Target, GST C-terminal domain-containing protein from Brassicaceae: MNGDCHKQASIIYKLSFRDRERNREISFEGGKKIWGNKKGEEQEKGKKEFLESLKILETELGDKTYFGGETFGYLDITLVPFYSWFYALEKCGDFSVETECPKIVAWGERCVERDSVTATLPESEKVYQQVLKLRQIFGVE

Starting minibinder: MTREELEAKLEEARKRAEKNGFTPEQIEVLRKRMEEFYKLFADDEEIQNQQINLYLENVKDLD

This is the structural model for those sequences.
Amino acid sequence: MNGDCHKQASIIYKLSFRDRERNREISFEGGKKIWGNKKGEEQEKGKKEFLESLKILETELGDKTYFGGETFGYLDITLVPFYSWFYALEKCGDFSVETECPKIVAWGERCVERDSVTATLPESEKVYQQVLKLRQIFGVE
Amino acid sequence: MTREELEAKLEEARKRAEKNGFTPEQIEVLRKRMEEFYKLFADDEEIQNQQINLYLENVKDLD
């Protein structure tokens, strides 16, 4: 009984973990297609991938304060750096994260109220300026 | 930051993550992200430091 219960809980946790990890990775890879490409087919594919996976993550967030629930947890830590990149992605891809995923934007706003995030999160405009430099280096302007 | 400084921060982040109950898979994700941002922001030390420290300080400041 106890061994079976622990095994079942472990299996459920791993599947949920893998699903969250997959969508976080797809959002990250989609973002790279947005800022790393000129306007065109590949950038549009990146926008679709980014927004579709971000919407799945928004559904998993639901009405929770953080992805960790009442507490700021692992998934929040791994996602919050992307919040500072939203401005750059919006400028490069000509879309609005707030329009597409308002709960994610609200989540990001809650995260930046934390001292550890405020102290270390880069300003969105500075991230965008670095993105512009990277685009020059990559030849995609 | 230098590569040596990054390695020190990676080790500190690993220790903090273990103390806070992160799984080996989760710790590897943290390491990969810190490495990737280190490379992406090689031309801007201020942002590079901020991105690296964002992971390190937030693992420390878990609820």

Nothing was tested at the bench: all structures and effects on binding were computed rather than measured.

## Candidate 1: T23V

Binder T23, in a loop, had no stable contact with the target. With T23V, predicted affinity worsened, and the starting design remained the baseline. Valine made no stable contact either. Elsewhere, binder R33 gained hydrogen bonds to the target backbone and binder L40 lost one, but these changes did not clearly explain the result.

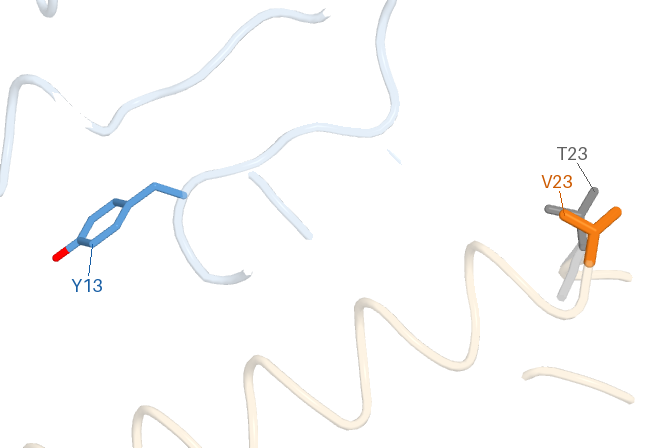
T23V near target Y13, with the old side chain in gray, the new one in orange and target residues in blue. Only one of the repeated predictions is pictured each time, with dashes for its possible hydrogen bonds; the text follows the consensus of the predictions, so the two can differ.

## Candidate 2: I47L+L54A+N58T

All three swaps lay in binder helix 3. I47 rested against target P122 and K126, and L54 against target V80, P81 and T120. N58 touched target F72, I77 and S116, hydrogen bonding to the last.

In the prediction, the combination appeared to boost binding, and it became the baseline. L47 kept target P122 and reached V127 and Q130, A54 only grazed target P81 and T120, and T58 kept its three neighbors without the hydrogen bond. Smaller side chains may have let the helix settle differently, but no single swap could be credited.

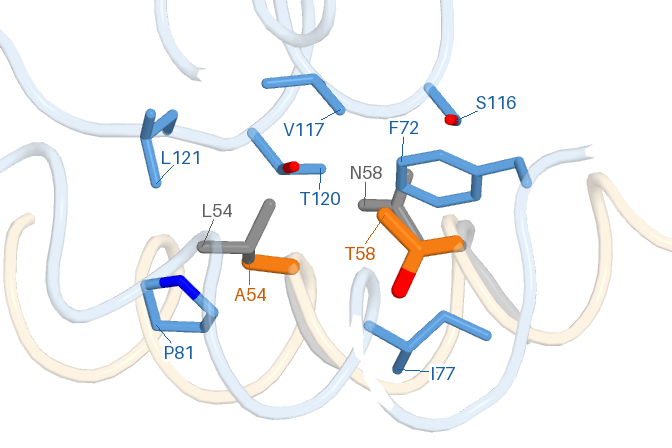
N58T and L54A with target F72, I77, P81, S116 and T120.

## Candidate 3: F22A

Binder F22, in a loop, lay against target Y74. The model indicated that F22A weakened the interface, and the swap was dropped. Alanine still touched Y74 and formed a backbone hydrogen bond to it, while binder R33 lost its bonds to the backbone of target I12 and T78. A methyl group probably covered the tyrosine less well than a phenyl ring.

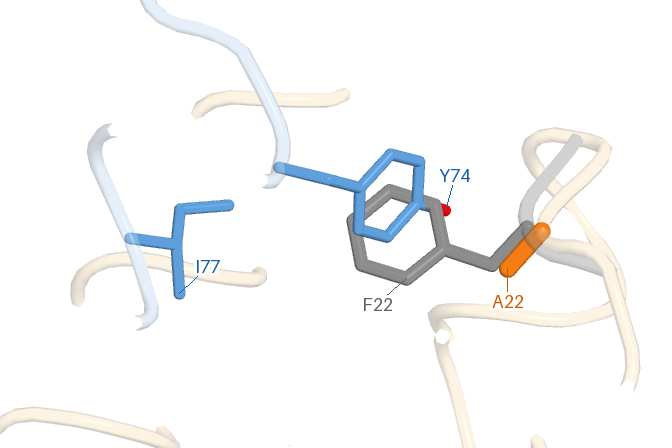
F22A with target Y74 and I77.

## Candidate 4: D44N

Binder D44, in the loop before helix 3, only brushed target K126 and Q130. With D44N, predicted affinity improved, and the swap joined the baseline. Asparagine sat against target Q130 and hydrogen bonded to it. A neutral amide, able to both donate and accept hydrogen bonds, likely suited this glutamine better than a carboxylate.

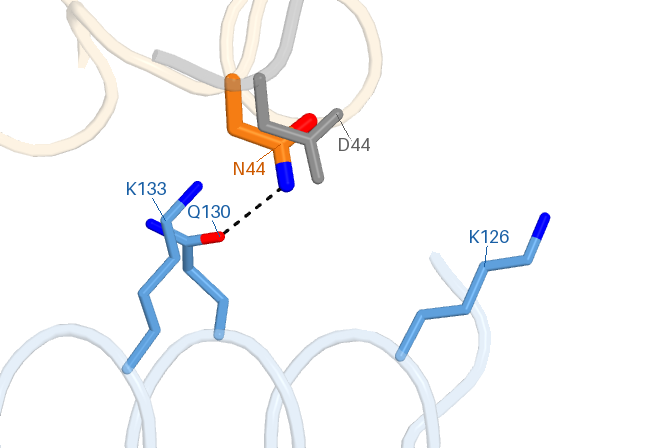
D44N with target K126, Q130 and K133.

## Candidate 5: L62S

Binder L62, at the end of helix 3, packed against target F72 and I77. By computation, L62S appeared to compromise binding severely, so leucine stayed. Serine hardly reached either residue, and was probably too small and polar to cover this hydrophobic patch.

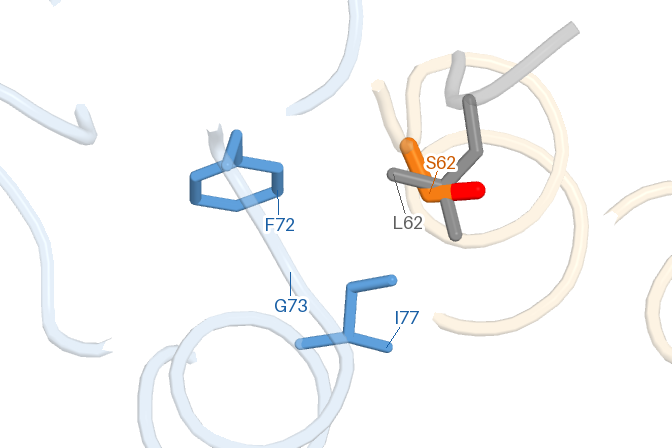
L62S with target F72, G73 and I77.

## Candidate 6: F41I

Binder F41, in helix 2, contacted target W85 and Q130. The model indicated that F41I greatly weakened the interface, and it was rejected. The candidate could not be placed reliably on the target, so its contacts were unknown. A branched aliphatic side chain may have been a poor substitute for a flat ring beside the tryptophan.

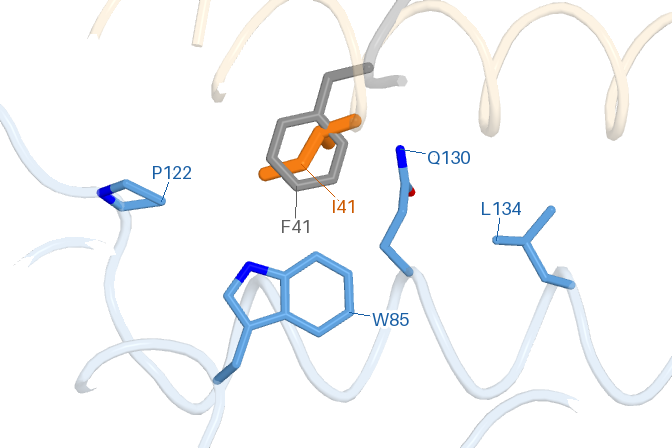
F41I with target W85, P122, Q130 and L134.

## Candidate 7: Y55S

Binder Y55, in helix 3, rested on target P81. With Y55S, predicted affinity fell sharply, and the baseline stood. Serine made only glancing contact with target I77 and P81, and binder N44 lost its hold on target Q130. Aromatic rings pack well against proline, and removing this one likely left a gap.

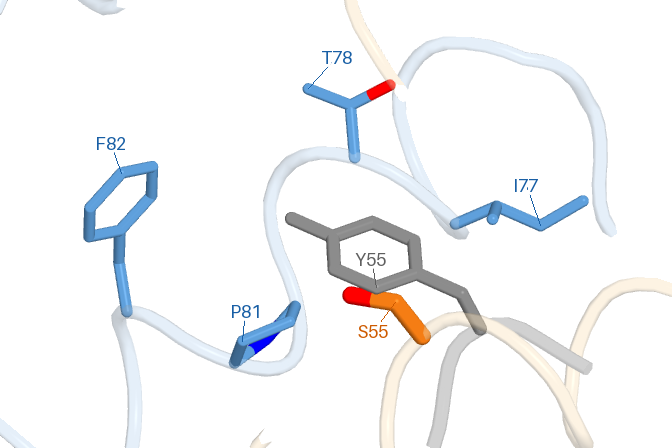
Y55S with target I77, T78, P81 and F82.

## Candidate 8: K32L

Binder K32, in helix 2, had no persistent target contact. In the calculation, K32L appeared to be roughly neutral for binding, and it was not adopted. Leucine just skimmed target I11, probably burying too little surface to matter.

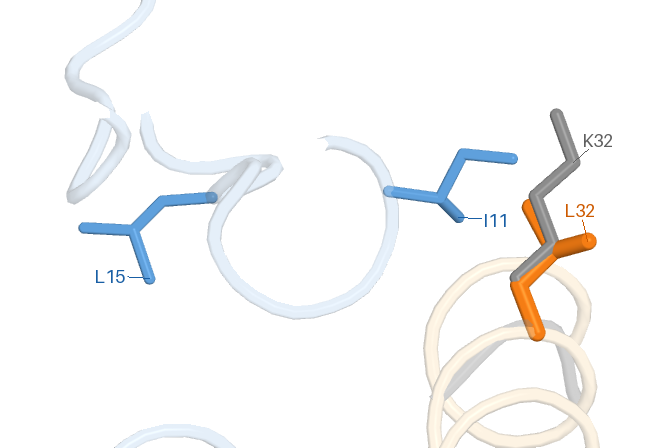
K32L with target I11 and L15.

## Candidate 9: F22Y

This swap added a hydroxyl to binder F22, the ring lying against target Y74. The model indicated a much weaker interface, and phenylalanine was retained. Tyrosine still contacted Y74, while binder V59 lost target I77. The hydroxyl may have been hard to accommodate, although the contacts did not account for so large a decline.

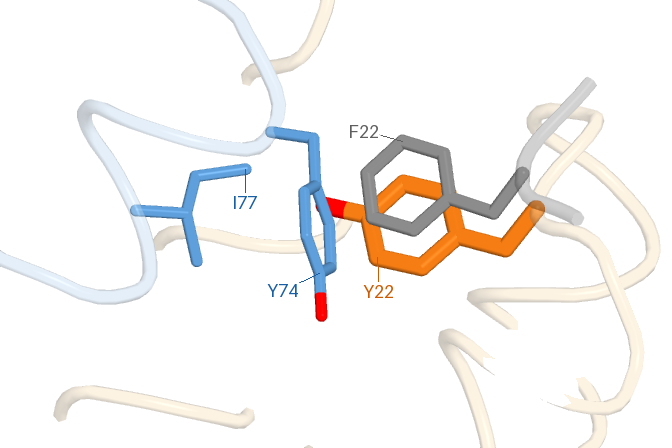
F22Y with target Y74 and I77.

## Candidate 10: L40W

Binder L40, in helix 2, sat against target W85 and L134. With L40W, predicted affinity worsened greatly, and the swap was discarded. No dependable binding arrangement emerged. The bulky indole may not have fitted the space that leucine occupied.

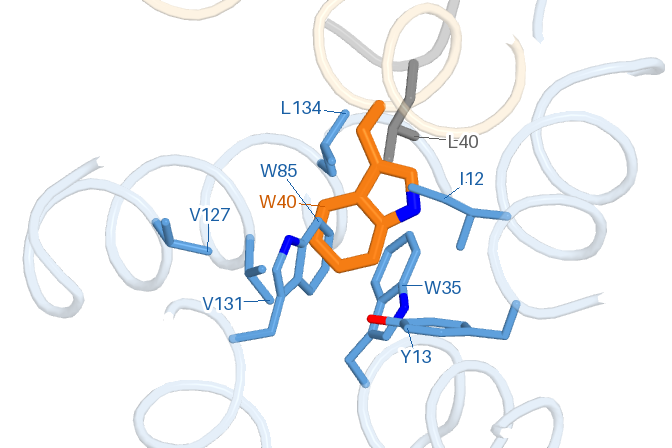
L40W laid onto the baseline's pose, with target W35, W85, V131 and L134.

## Candidate 11: N44I

Binder N44 touched target Q130 and hydrogen bonded to it. In the prediction, N44I appeared to compromise binding badly, so asparagine stayed. The position of this candidate on the target was too uncertain to assign contacts. Isoleucine's side chain cannot hydrogen bond, and its branching may also have strained the loop.

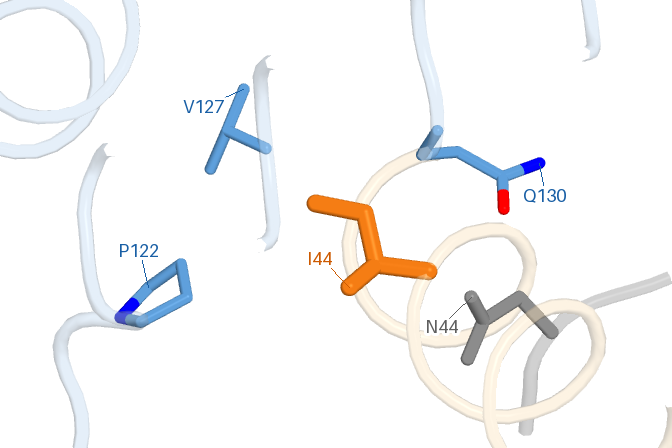
N44I laid onto the baseline's pose, with target P122, V127 and Q130.

## Candidate 12: Q51E

Binder Q51, in helix 3, hydrogen bonded to target S84 and lay against target P122. The model indicated that Q51E weakened the interface substantially, and it was not kept. Glutamate preserved both contacts, so the likely cost was a negative charge partly shielded from water in largely nonpolar surroundings.

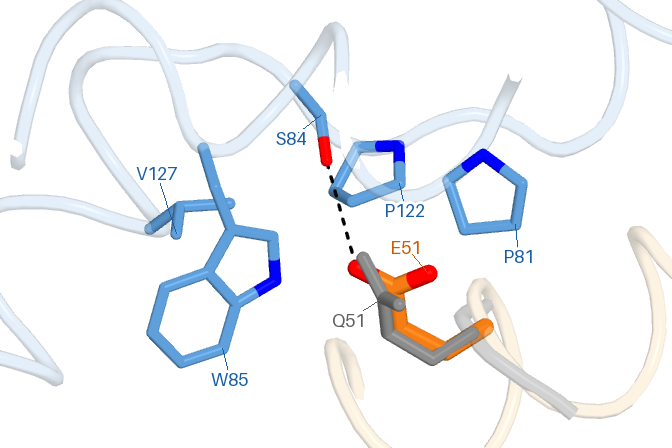
Q51E with target P81, S84, W85, P122 and V127.

## Candidate 13: F41L

Leucine replaced binder F41, which bridged target W85 and Q130. Predicted affinity dropped steeply, and the baseline was unchanged. L41 kept W85 but lost Q130, and the binder shifted on the target. Together with F41I, this suggested that the site needed the reach and shape of the ring as well as its hydrophobicity.

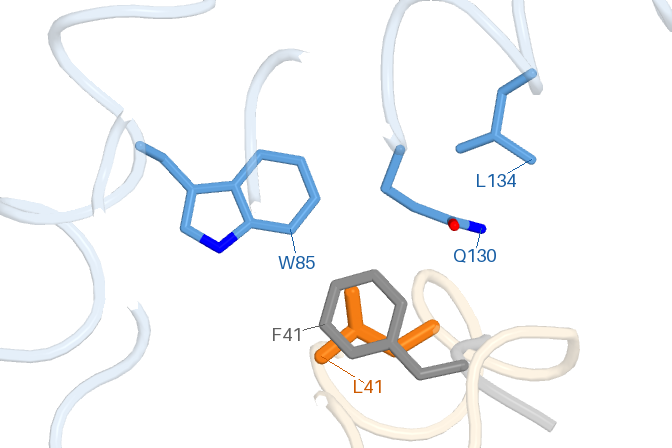
F41L with target W85, Q130 and L134.

## Candidate 14: Q51M

Methionine replaced binder Q51, which touched target P122 and hydrogen bonded to target S84. By computation, Q51M appeared to boost binding, and it entered the baseline. Methionine gave up the hydrogen bond, kept P122 and reached target W85. As with Q51E, the result suggested that a flexible, uncharged fit mattered more here than the bond to S84.

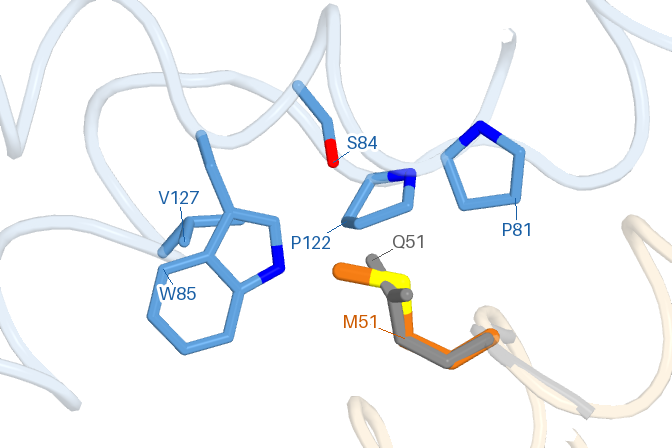
Q51M with target P81, S84, W85, P122 and V127.

## Candidate 15: Q26V

Binder Q26, in helix 2, lay against target Y74. The model indicated that Q26V greatly weakened the interface, and it was set aside. Valine touched target F17 instead, and binder L40 lost target L134. The shorter, branched side chain probably could not reach the tyrosine, and it is also less favorable in a helix.

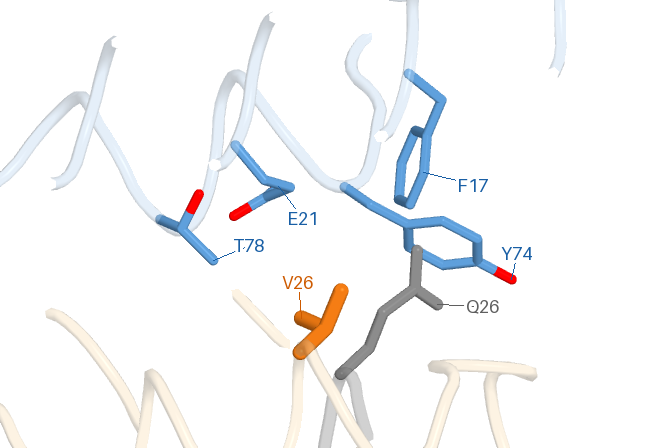
Q26V with target F17, E21, Y74 and T78.

## Candidate 16: T58I

Binder T58, in helix 3, contacted target F72, I77 and S116. With T58I, predicted affinity was far lower, so threonine stayed. Isoleucine kept F72 and I77 and traded S116 for target V80 and V117. Meanwhile, binder V59 lost target I77 and binder L62 lost target F72. The extra bulk may have displaced these neighbors from the hydrophobic patch.

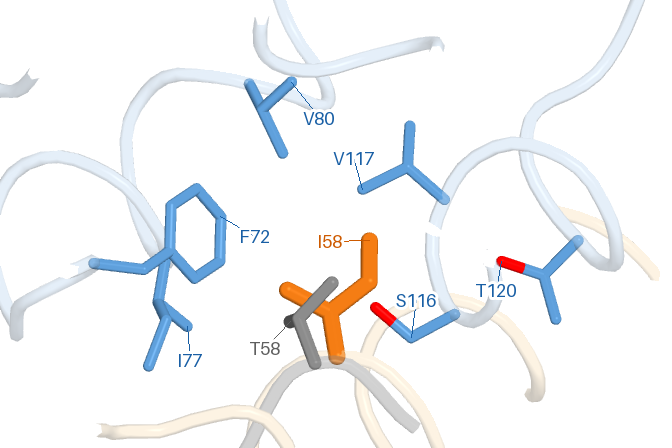
T58I with target F72, I77, V80, S116 and V117.

## Candidate 17: F37Y

Binder F37, in helix 2, packed against target W85. In the prediction, F37Y appeared to enhance binding, and it was carried forward. Tyrosine retained that packing and added a hydrogen bond to W85, while binder R33 and E36 gained contacts with target I12 and S10, respectively. The hydroxyl probably helped because it found a partner without disturbing the ring's fit.

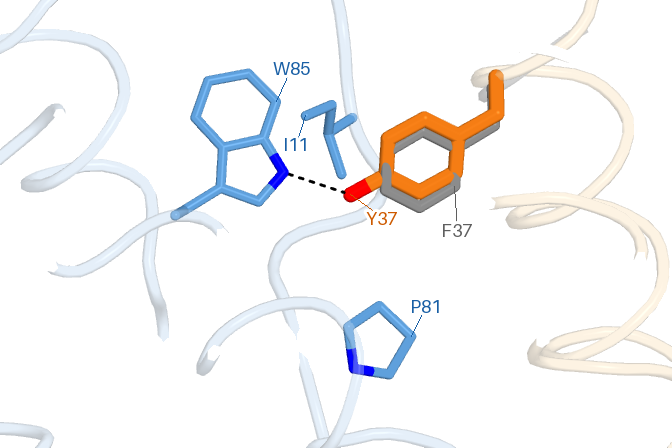
F37Y with target I11, P81 and W85.

## Candidate 18: M51F

In the current baseline, binder M51 rested on target P122. The model indicated that M51F weakened the interface, and methionine was kept. Phenylalanine touched target P81, W85, P122 and V127, so the wider contact did not explain the decline. The rigid ring may have crowded a site to which methionine could adapt.

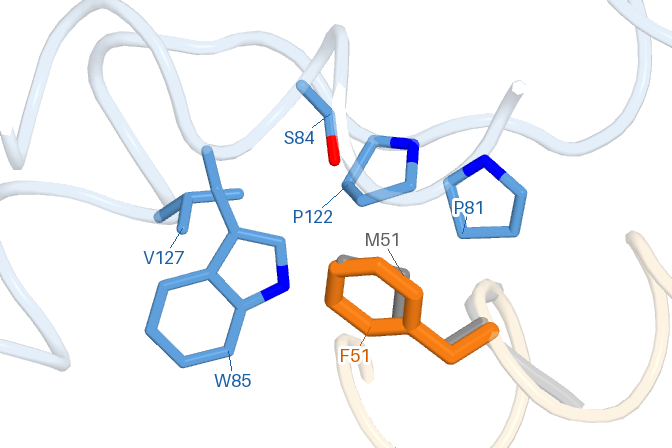
M51F with target P81, S84, W85, P122 and V127.

## Best design

The best design, candidate 17, carried F37Y+D44N+I47L+Q51M+L54A+N58T. Its predicted binding was far better than that of the starting design, and its interface was modelled with confidence.

Final sequence: MTREELEAKLEEARKRAEKNGFTPEQIEVLRKRMEEYYKLFADNEELQNQMINAYLETVKDLD

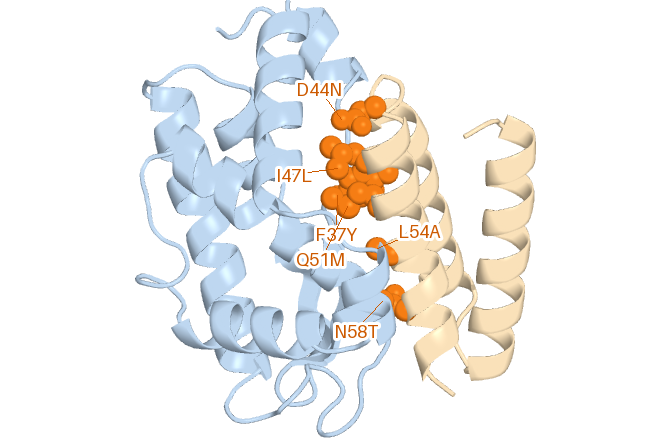
The final complex, with the target in pale blue, the binder in pale orange and side chains that differ from the start as orange spheres.

## What the target favored

Around target W85, the predictions favored a close fit from binder helix 2: tyrosine at 37 for packing and a hydrogen bond, leucine at 40, and phenylalanine at 41 extending to target Q130. That glutamine paired best with asparagine at binder 44. Target Y74 was best served by binder F22 and Q26.

Along binder helix 3, the predictions favored flexible, nonpolar methionine at 51 against target P122, an aromatic ring at 55 on target P81, and compact threonine at 58 with leucine at 62 over target F72 and I77. Binder L47, A54 and T58 were beneficial as a set, with their separate contributions unresolved. Salt bridges from binder E46 to target K126 and from binder D61 to target R114 persisted, but were not tested by any swap.

The predictions argued against shrinking binder positions 22, 26, 41, 55 or 62, adding bulk at 40 or 58, placing a negative charge or a phenyl ring at 51, and putting isoleucine at 44. An added hydroxyl was favored at binder 37, where it found a hydrogen-bond partner, but strongly disfavored at 22. Hydrophobic swaps at the peripheral binder positions 23 and 32 brought no predicted gain.